# Nanobody substitutions at a helical site on an HPt domain

The target is an HPt domain-containing protein from Rhodobacterales, possibly a single domain of the full protein, and the binder is a nanobody.

Target sequence: MIDWTRVEELRDEIGADCFDEVVNLFLAEAGDVVTRLRDNPDVSRLAVDLHFLKGGVLNLGFVAVSHLCTEGESLASSGQGDRFDITALVTTYEQSRLAFLTEYQSRLAVRASAG

Starting binder sequence: EVQLVESGGGLVQPGGSLRLSCTTSTSGWLILYTGWYRQAPGKQRELVASIEKNGGIDYADSMKGRFTISRDNARNTVFLEMNNLTTEDTAVYYCNAELASIAVGLYDYWGQGTQVTVSS

Modelled complex:
């Protein structure tokens, strides 16, 4: 589930003509982090990686991913980072990214504040 | 993760010229706007010239014809060419950039400033 209200507020702030580029920059960086977490997990980097993801995914309305990032940061800060479900994070991120990209163009076309 | 570095200031005689540089170092940010501002002693900071991501350029009326702003996109560097300088151009010149990221939204960043002194 994507919180499209939050996405639209961010787009209004940044400007519709630049928003695609800023989204693409983030998705590239987040994709690199998620790939590293999947392919070469390192508990010692987990808090840093989840903190990076949390800020951006929250603003793209990836609510479920944001909740997982918060949970994982809490586990890492209490020395329990090895208990964090990285597979759940990766799966939820991929599902959220697909849902976002599937609706993104149609949401842009129907934006009420586009005037 | 964001740095603005101004250079090129200094002491110059009236009628002289200087070239200021502003280099922006970013990771994960899109640069939407870069501008040069100046602040003379006892005065408010004022726009000198600006350049937008799309290439749009603006000059304050009093600088038209003497100052030129340009950009090297490969180096993320914006230049201000200042010609026919007078003592009234003496000020600290600041580079300013408007940046965007998903995590933060819009962010306005200022350089530390570079002194330009026009004196005989």
């Amino acid at each position: 589930m994507i919180d499209w209200t939050r996405v639209e507020e961010l787009r209004d702030e940044i400007g519709a003509d630049c928003f695609d580029e800023v989204v693409n920059l983030f998705l590239a960086e987040a994709g690199d982090v998620v790939t590293r977490l999947r392919d070469n997990p390192d508990v010692s980097r987990l808090a840093v990686d989840l903190h990076f993801l949390k800020g951006g995914v929250l603003n793209l309305g990836f609510v479920a991913v944001s909740h997982l990032c918060t949970e994982g940061e809490s586990l890492a800060s209490s020395g329990q980072g090895d208990r964090f479900d990285i597979t759940a994070l990766v799966t939820t991120y991929e599902q959220s990214r697909l849902a976002f990209l599937t609706e993104y163009q149609s949401r842009l076309a129907v934006r009420a504040s586009a005037g | 993760e964001v740095q603005l570095v101004e250079s090129g200031g200094g002491l110059v005689q009236p009628g002289g010229s200087l070239r200021l540089s502003c280099t922006t170092s970013t990771s994960g940010w899109l640069i939407l706007y870069t501008g040069w501002y100046r602040q003379a002693p006892g005065k408010q900071r004022e726009l000198v010239a600006s350049i937008e991501k799309n290439g749009g350029i603006d000059y304050a009326d009093s600088m038209k014809g003497r100052f030129t702003i340009s950009r090297d996109n490969a180096r993320n560097t914006v230049f201000l060419e200042m010609n026919n300088l007078t003592t009234e151009d003496t000020a600290v010149y600041y580079c300013n950039a408007e940046l965007a990221s998903i995590a933060v939204g819009l962010y306005d960043y200022w350089g530390q400033g570079t002194q330009v002194t026009v004196s005989s």

The site is helical and combines a largely nonpolar patch (target L10, I14, C18, V22, F26, G56 and L60) with the polar target residues E13, E21 and N59. All three binder loops, CDR1, CDR2 and CDR3, reach it. All structures and binding outcomes here are computed predictions, and none comes from an assay.

Numbering is sequential along each chain and follows no antibody scheme. Substitutions are always in the binder, and each variant is compared with the parent sequence, the best design up to that point.

## CDR3 and the neighboring CDR1 contacts

The first variant changes S to G at position 27 in CDR1, and A to Y at position 103 and L to I at position 106 in CDR3. S27 grazes target E29, A103 makes a backbone hydrogen bond to target N59, and L106 makes one to target E13 while packing against E13 and I14. The substitutions leave the predicted hold on the target much looser. G27 still grazes E29, and Y103 adds contacts with target F26, F52, G55 and G56, but I106 loses E13, and binder A100 and I102 also shed contacts. The large ring may gain its packing by displacing the rest of the loop.

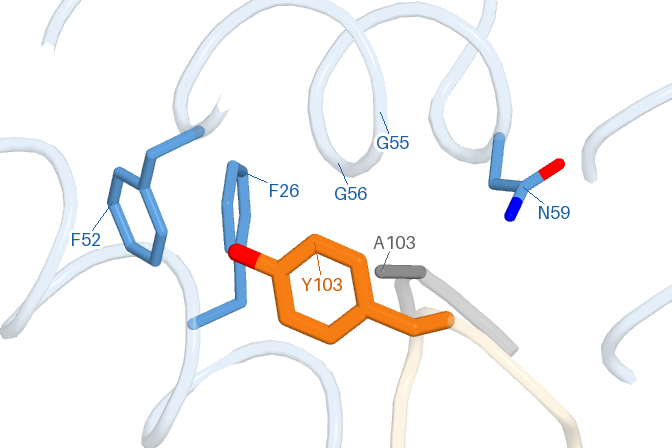
A to Y at position 103 is shown with target F26, F52, G55, G56 and N59, with the old side chain gray, the new one orange and target residues blue. Only one of the repeated predictions is pictured each time, with dashes for its possible hydrogen bonds; a bond that most other predictions lack is treated as absent in the text.

The next variant changes L to Y at positions 30 and 32 and A to K at position 100. L30 packs against target E21 and V22, L32 against target C18, and A100 against target I14. With these in place, the binder is predicted to underperform the parent sequence by a wide margin. No reliable pose emerges. All three side chains grow, so crowding is plausible, as is a cost for placing charge beside I14.

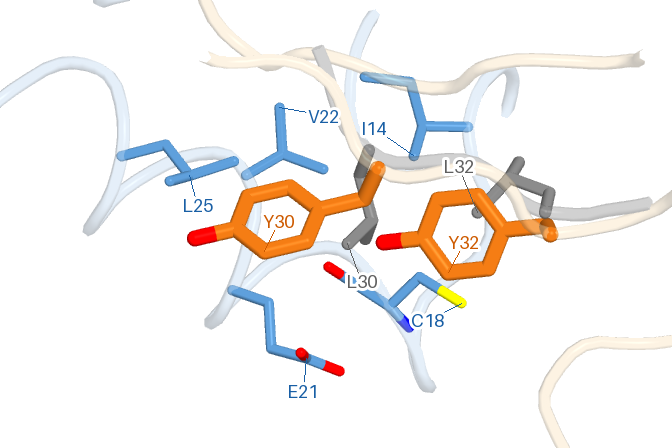
L to Y at positions 30 and 32 is overlaid on the parent pose with target I14, C18, E21, V22 and L25.

Within CDR3, a variant changes I to F at position 102, V to L at position 104 and G to N at position 105. I102 sits among target L10, F19, V22, V23, F26, G56 and L60, and its backbone bonds to target N59. V104 skims target E13 and N59, and G105 skims target L10, E13 and I14. The computed comparison with the parent sequence comes out far worse. The complex cannot be placed with confidence, perhaps because the pocket is too small for a ring or the loop needs its glycine.

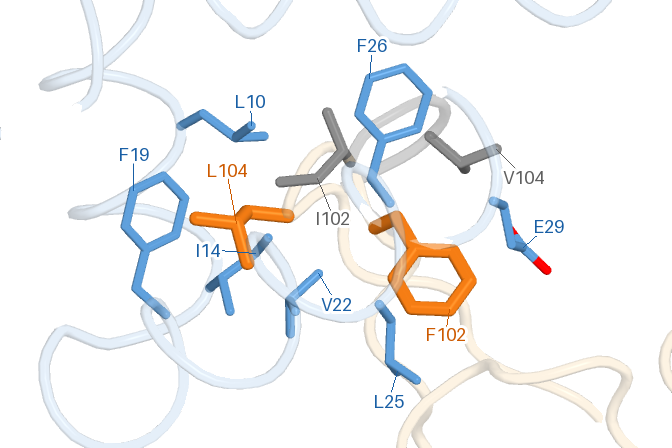
I to F at position 102 and V to L at position 104 are overlaid on the parent pose near target L10, I14, F19, V22 and F26.

Another CDR3 variant changes L to A at position 99, A to S at position 103 and L to K at position 106. L99 has no persistent target contact, while A103 and L106 supply backbone bonds to target N59 and E13. This combination appears favorable to predicted binding, and it becomes the parent sequence. Both bonds survive, K106 packs against target I14, and A99 stays off the target. Lysine may suit the acidic surroundings of E13, although no salt bridge is seen and no single substitution can be credited.

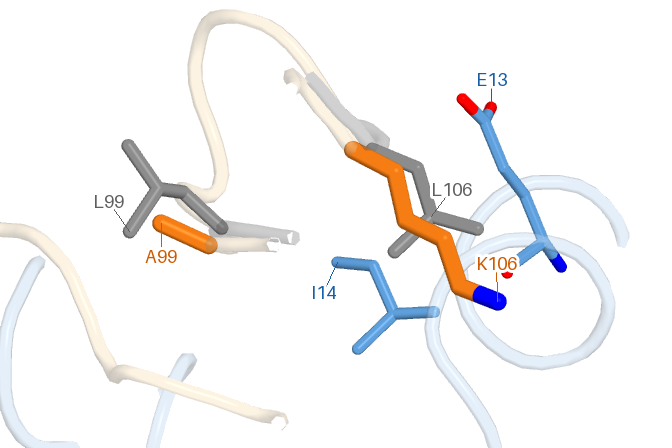
L to K at position 106 and L to A at position 99 are shown with target E13 and I14.

## The nonpolar pocket and the E21 edge

A variant spanning all three loops changes W to F at position 29, K to H at position 53 and I to V at position 102. W29 brushes target L25, K53 in CDR2 forms a salt bridge with target E21, and I102 fills the pocket. Versus the parent sequence, it is predicted to bind about equally well, and it is not carried forward. F29 still brushes L25, while H53 hydrogen bonds to E21 and packs against target C18. V102 gives up target F19 and V23 but keeps the other pocket contacts, suggesting that a slightly smaller branched residue fits.

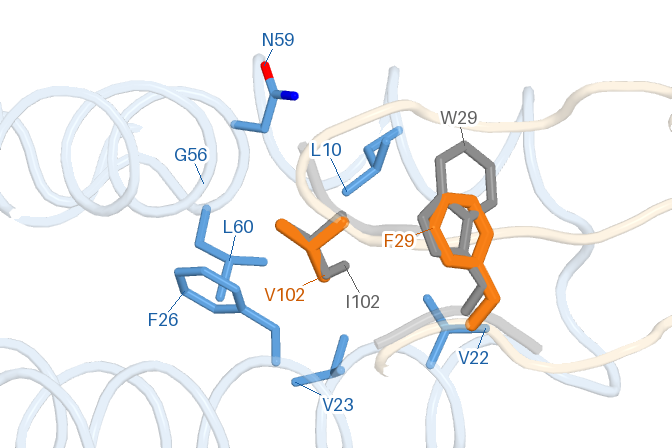
I to V at position 102 and W to F at position 29 are shown with target L10, V22, F26, G56, N59 and L60.

The following variant changes L to T at position 32, I to E at position 102 and K to R at position 106. The original residues contact target C18, the pocket, and target E13 and I14, respectively. The expected effect on affinity is strongly detrimental. The modelling gives no dependable pose. Burying a carboxylate among nonpolar side chains is the likeliest cost, though it is not tested alone.

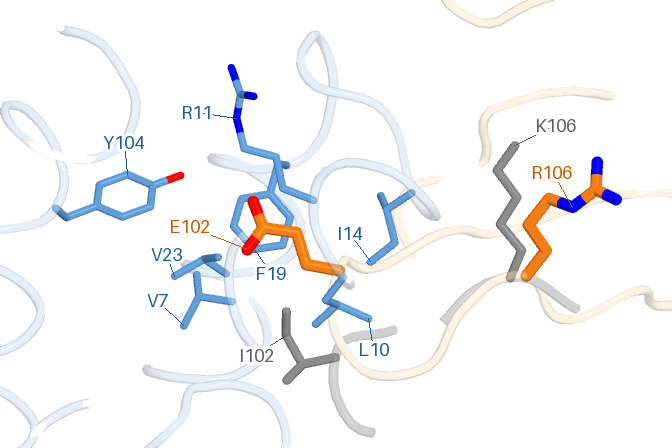
I to E at position 102 and K to R at position 106 are overlaid on the parent pose near target L10, R11, I14, F19 and V23.

Next come L to H at position 30, I to V at position 102 and V to S at position 104. L30 now lies against target C18, E21 and V22, I102 occupies the pocket, and V104 skims target E13 and N59. These substitutions loosen the modelled hold considerably. H30 hydrogen bonds to E21 but leaves C18, and S104 remains peripheral. Binder K53 loses its salt bridge to E21, and binder K106 loses its backbone bond to E13. New contacts from binder A100, S103 and K106 apparently do not compensate. V102 packs as it did when tolerated earlier, so suspicion falls on the other two substitutions, with H30 possibly competing for E21.

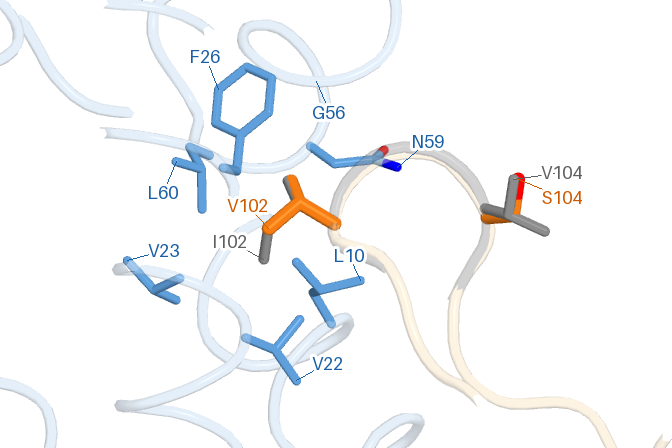
I to V at position 102 and V to S at position 104 are shown with target L10, V22, F26, G56, N59 and L60.

## The I14 and V22 surface and the N59 rim

One variant changes A to M at position 100, I to L at position 102 and G to Y at position 105. A100 rests on target I14, I102 is in the pocket, and G105 passes close to target L10, E13 and I14. So modified, the binder is expected to fall far short of the parent sequence. Its placement is uncertain. Two small residues become bulky beside I14, which may keep the loop from seating, and the role of leucine cannot be separated out.

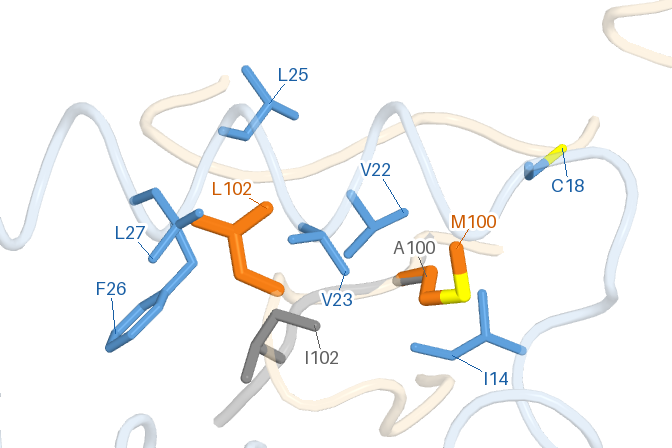
I to L at position 102 and A to M at position 100 are overlaid on the parent pose near target I14, C18, V22, V23 and F26.

Another changes L to N at position 30, S to A at position 103 and G to Y at position 105. L30 covers target C18, E21 and V22, the S103 backbone bonds to target N59, and G105 makes only light contact. Against the parent sequence, the prediction is much worse. No trustworthy pose results. Alanine at 103 works in the starting design, so reduced nonpolar packing at 30 or added bulk at 105 is the likelier cause.

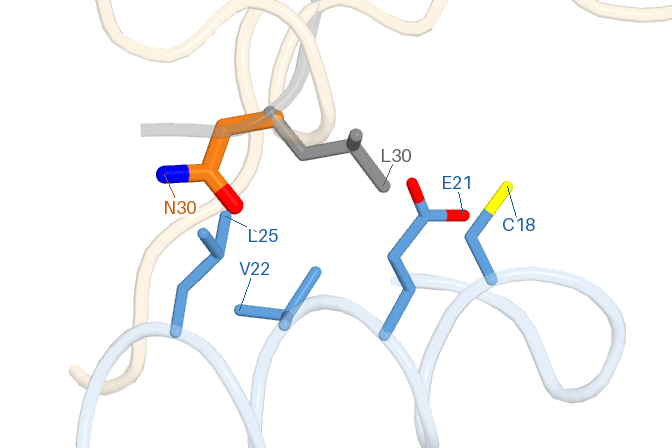
L to N at position 30 is overlaid on the parent pose with target C18, E21, V22 and L25.

A further variant changes I to M at position 102, S to F at position 103 and G to S at position 105. These adjoining CDR3 positions face the pocket, target N59 and the surface around target E13. The set appears highly unfavorable to predicted binding. M102 keeps most pocket contacts, and F103 reaches target F26, F52, G55 and G56 but loses the N59 bond. S105 hydrogen bonds to E13, while binder K106 loses its backbone bond there. As with tyrosine at 103, the extra packing may come at the expense of loop alignment.

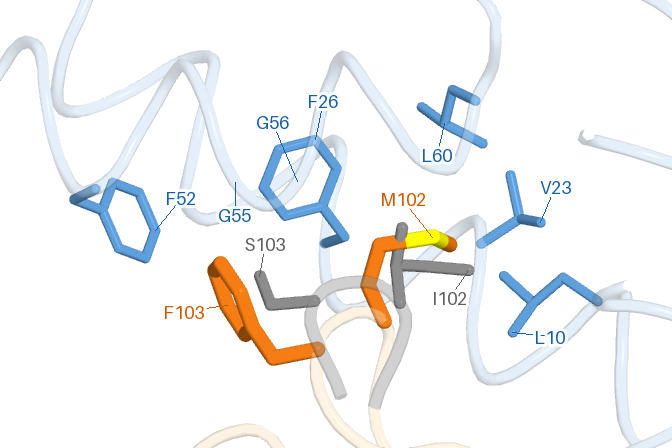
I to M at position 102 and S to F at position 103 are shown with target L10, F26, F52, G55, G56 and L60.

The next changes are L to Y at position 30, A to F at position 100 and K to R at position 106. L30 packs against target C18, E21 and V22, A100 and K106 both touch target I14, and K106 bonds to target E13. Versus the parent sequence, this variant is computed to bind far more weakly. Its pose is unresolved. Two added rings may overfill the closely packed surface.

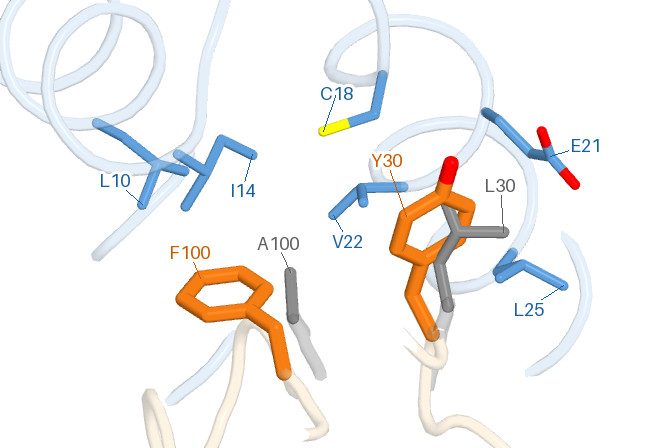
L to Y at position 30 and A to F at position 100 are shown with target L10, I14, C18, E21, V22 and L25.

## Contacts across the three loops

A variant changes Y to A at position 33 in CDR1, K to H at position 53 and I to V at position 102. Y33 has no lasting target contact, K53 pairs with target E21, and I102 occupies the pocket. The expected effect on affinity is beneficial, and this becomes the parent sequence. H53 again engages target C18 and E21, V102 keeps the core pocket contacts, and A33 stays off the target. The same two substitutions were neutral alongside F29, so the difference points to removing Y33, keeping W29, or both. The contacts at those positions do not explain it.

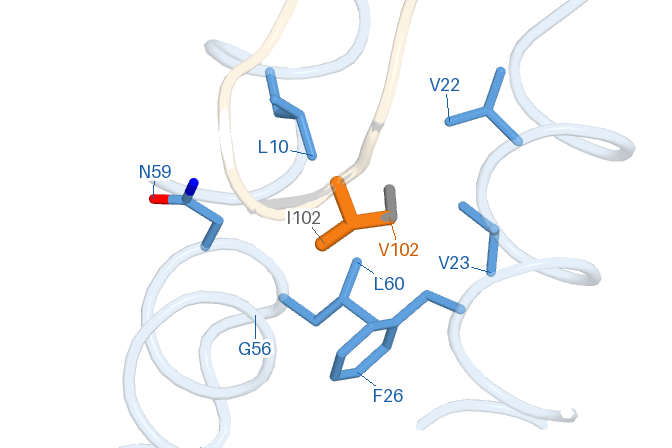
I to V at position 102 is shown with target L10, V22, V23, F26, G56, N59 and L60.

The following variant changes L to I at position 30, S to D at position 101 and G to R at position 105. L30 now also reaches target L25, S101 grazes target I14 and V22, and G105 grazes target L10, E13 and I14. The substitutions leave the predicted grip much weaker. No convincing pose is found. Charged groups next to the nonpolar patch may be costly, and arginine adds bulk where the parent has no side chain.

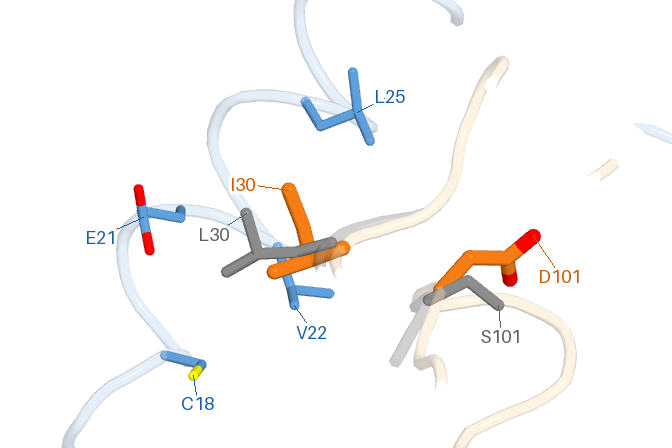
L to I at position 30 and S to D at position 101 are shown with target C18, E21, V22 and L25.

Another changes G to A at position 28 in CDR1, A to L at position 100 and S to I at position 103. G28 brushes target E29, A100 packs against target I14 and V22, and S103 bonds to target N59. With these in place, the binder is predicted to trail the parent sequence badly. A28 packs against target E29 and F52, L100 adds target C18, I103 adds target F52 and G55, and binder V102 reaches target V23. However, binder L32 and H53 both lose C18, and the backbone bond from binder K106 to target E13 disappears. The larger residues seem to displace established contacts.

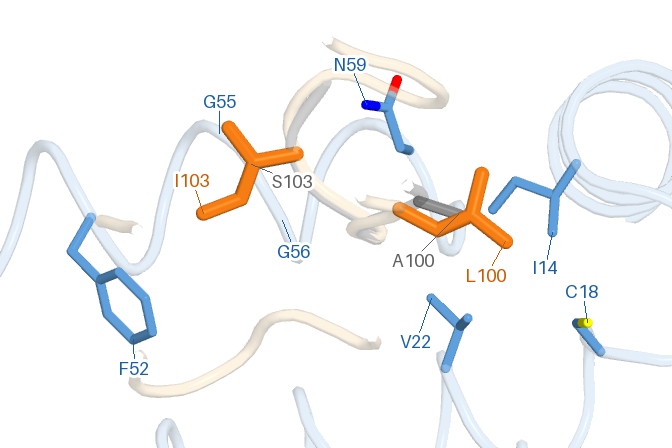
S to I at position 103 and A to L at position 100 are shown with target I14, C18, V22, F52, G55 and N59.

A CDR3 variant changes S to G at position 101, S to T at position 103 and K to N at position 106. S101 lightly touches target I14 and V22, while S103 and K106 make the backbone bonds to target N59 and E13. The computed comparison with the parent sequence is far worse. The binder has no well-defined placement, so contacts offer no explanation. Added flexibility, branching at 103 or the lost positive charge could each contribute.

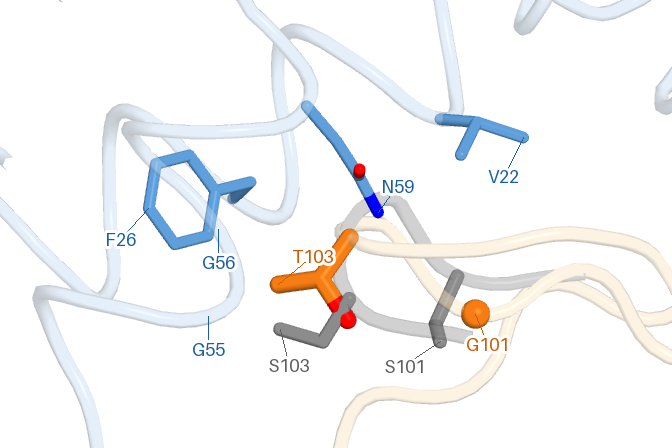
S to T at position 103 and S to G at position 101 are overlaid on the parent pose with target V22, F26, G55, G56 and N59.

The next variant changes N to L at position 54 in CDR2, A to S at position 100 and G to V at position 105. N54 skims target D17, A100 rests on target I14 and V22, and G105 skims target L10, E13 and I14. The combination appears strongly unfavorable to modelled binding. L54 and V105 now pack against those same neighbors, but S100 makes only glancing contacts. Binder V102 loses target L10, and the backbone bonds from binder S103 and K106 both vanish. A side chain at 105 may wedge the loop away from the target.

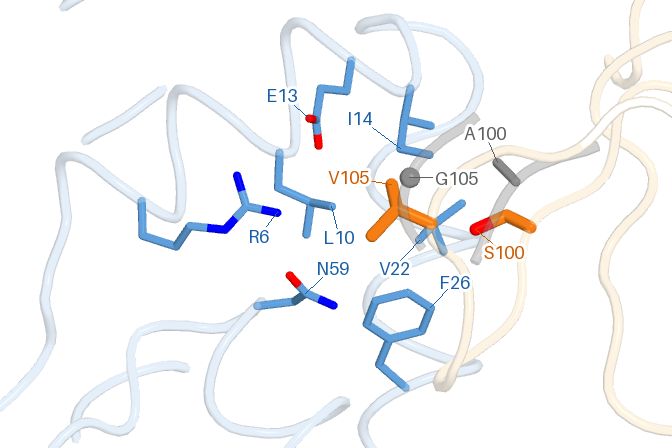
G to V at position 105 and A to S at position 100 are shown with target L10, E13, I14, V22, F26 and N59.

## The resulting interface

The best design carries A33, H53, A99, V102, S103 and K106. It is predicted to bind better than the starting design, with a confidently modelled interface.

Final binder sequence: EVQLVESGGGLVQPGGSLRLSCTTSTSGWLILATGWYRQAPGKQRELVASIEHNGGIDYADSMKGRFTISRDNARNTVFLEMNNLTTEDTAVYYCNAEAASVSVGKYDYWGQGTQVTVSS

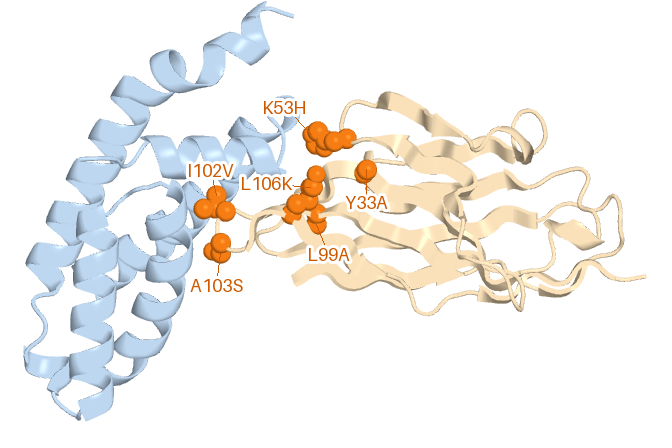
The whole final complex is shown with the target pale blue, the binder pale orange and side chains that differ from the start as orange spheres.

The predictions favor a compact CDR3 with valine or isoleucine at position 102, seated among target L10, V22, F26, G56 and L60. Its backbone bonds to target N59 from positions 102 and 103 and to target E13 from position 106. The favored side chains around it are alanine at 100, serine or alanine at 103, glycine at 105 and lysine at 106. Outside CDR3, the predictions favor leucines at 30 and 32 covering target C18 and its surroundings, and histidine or lysine at 53 to engage target E21.

The changes to avoid are bulk at 100 and 103, any side chain at 105, a ring or charge at 102, and replacement of L30. These are inferences from grouped substitutions, but the pattern recurs: variants that add packing while losing the backbone bond from position 106 to target E13 are all predicted to bind much worse.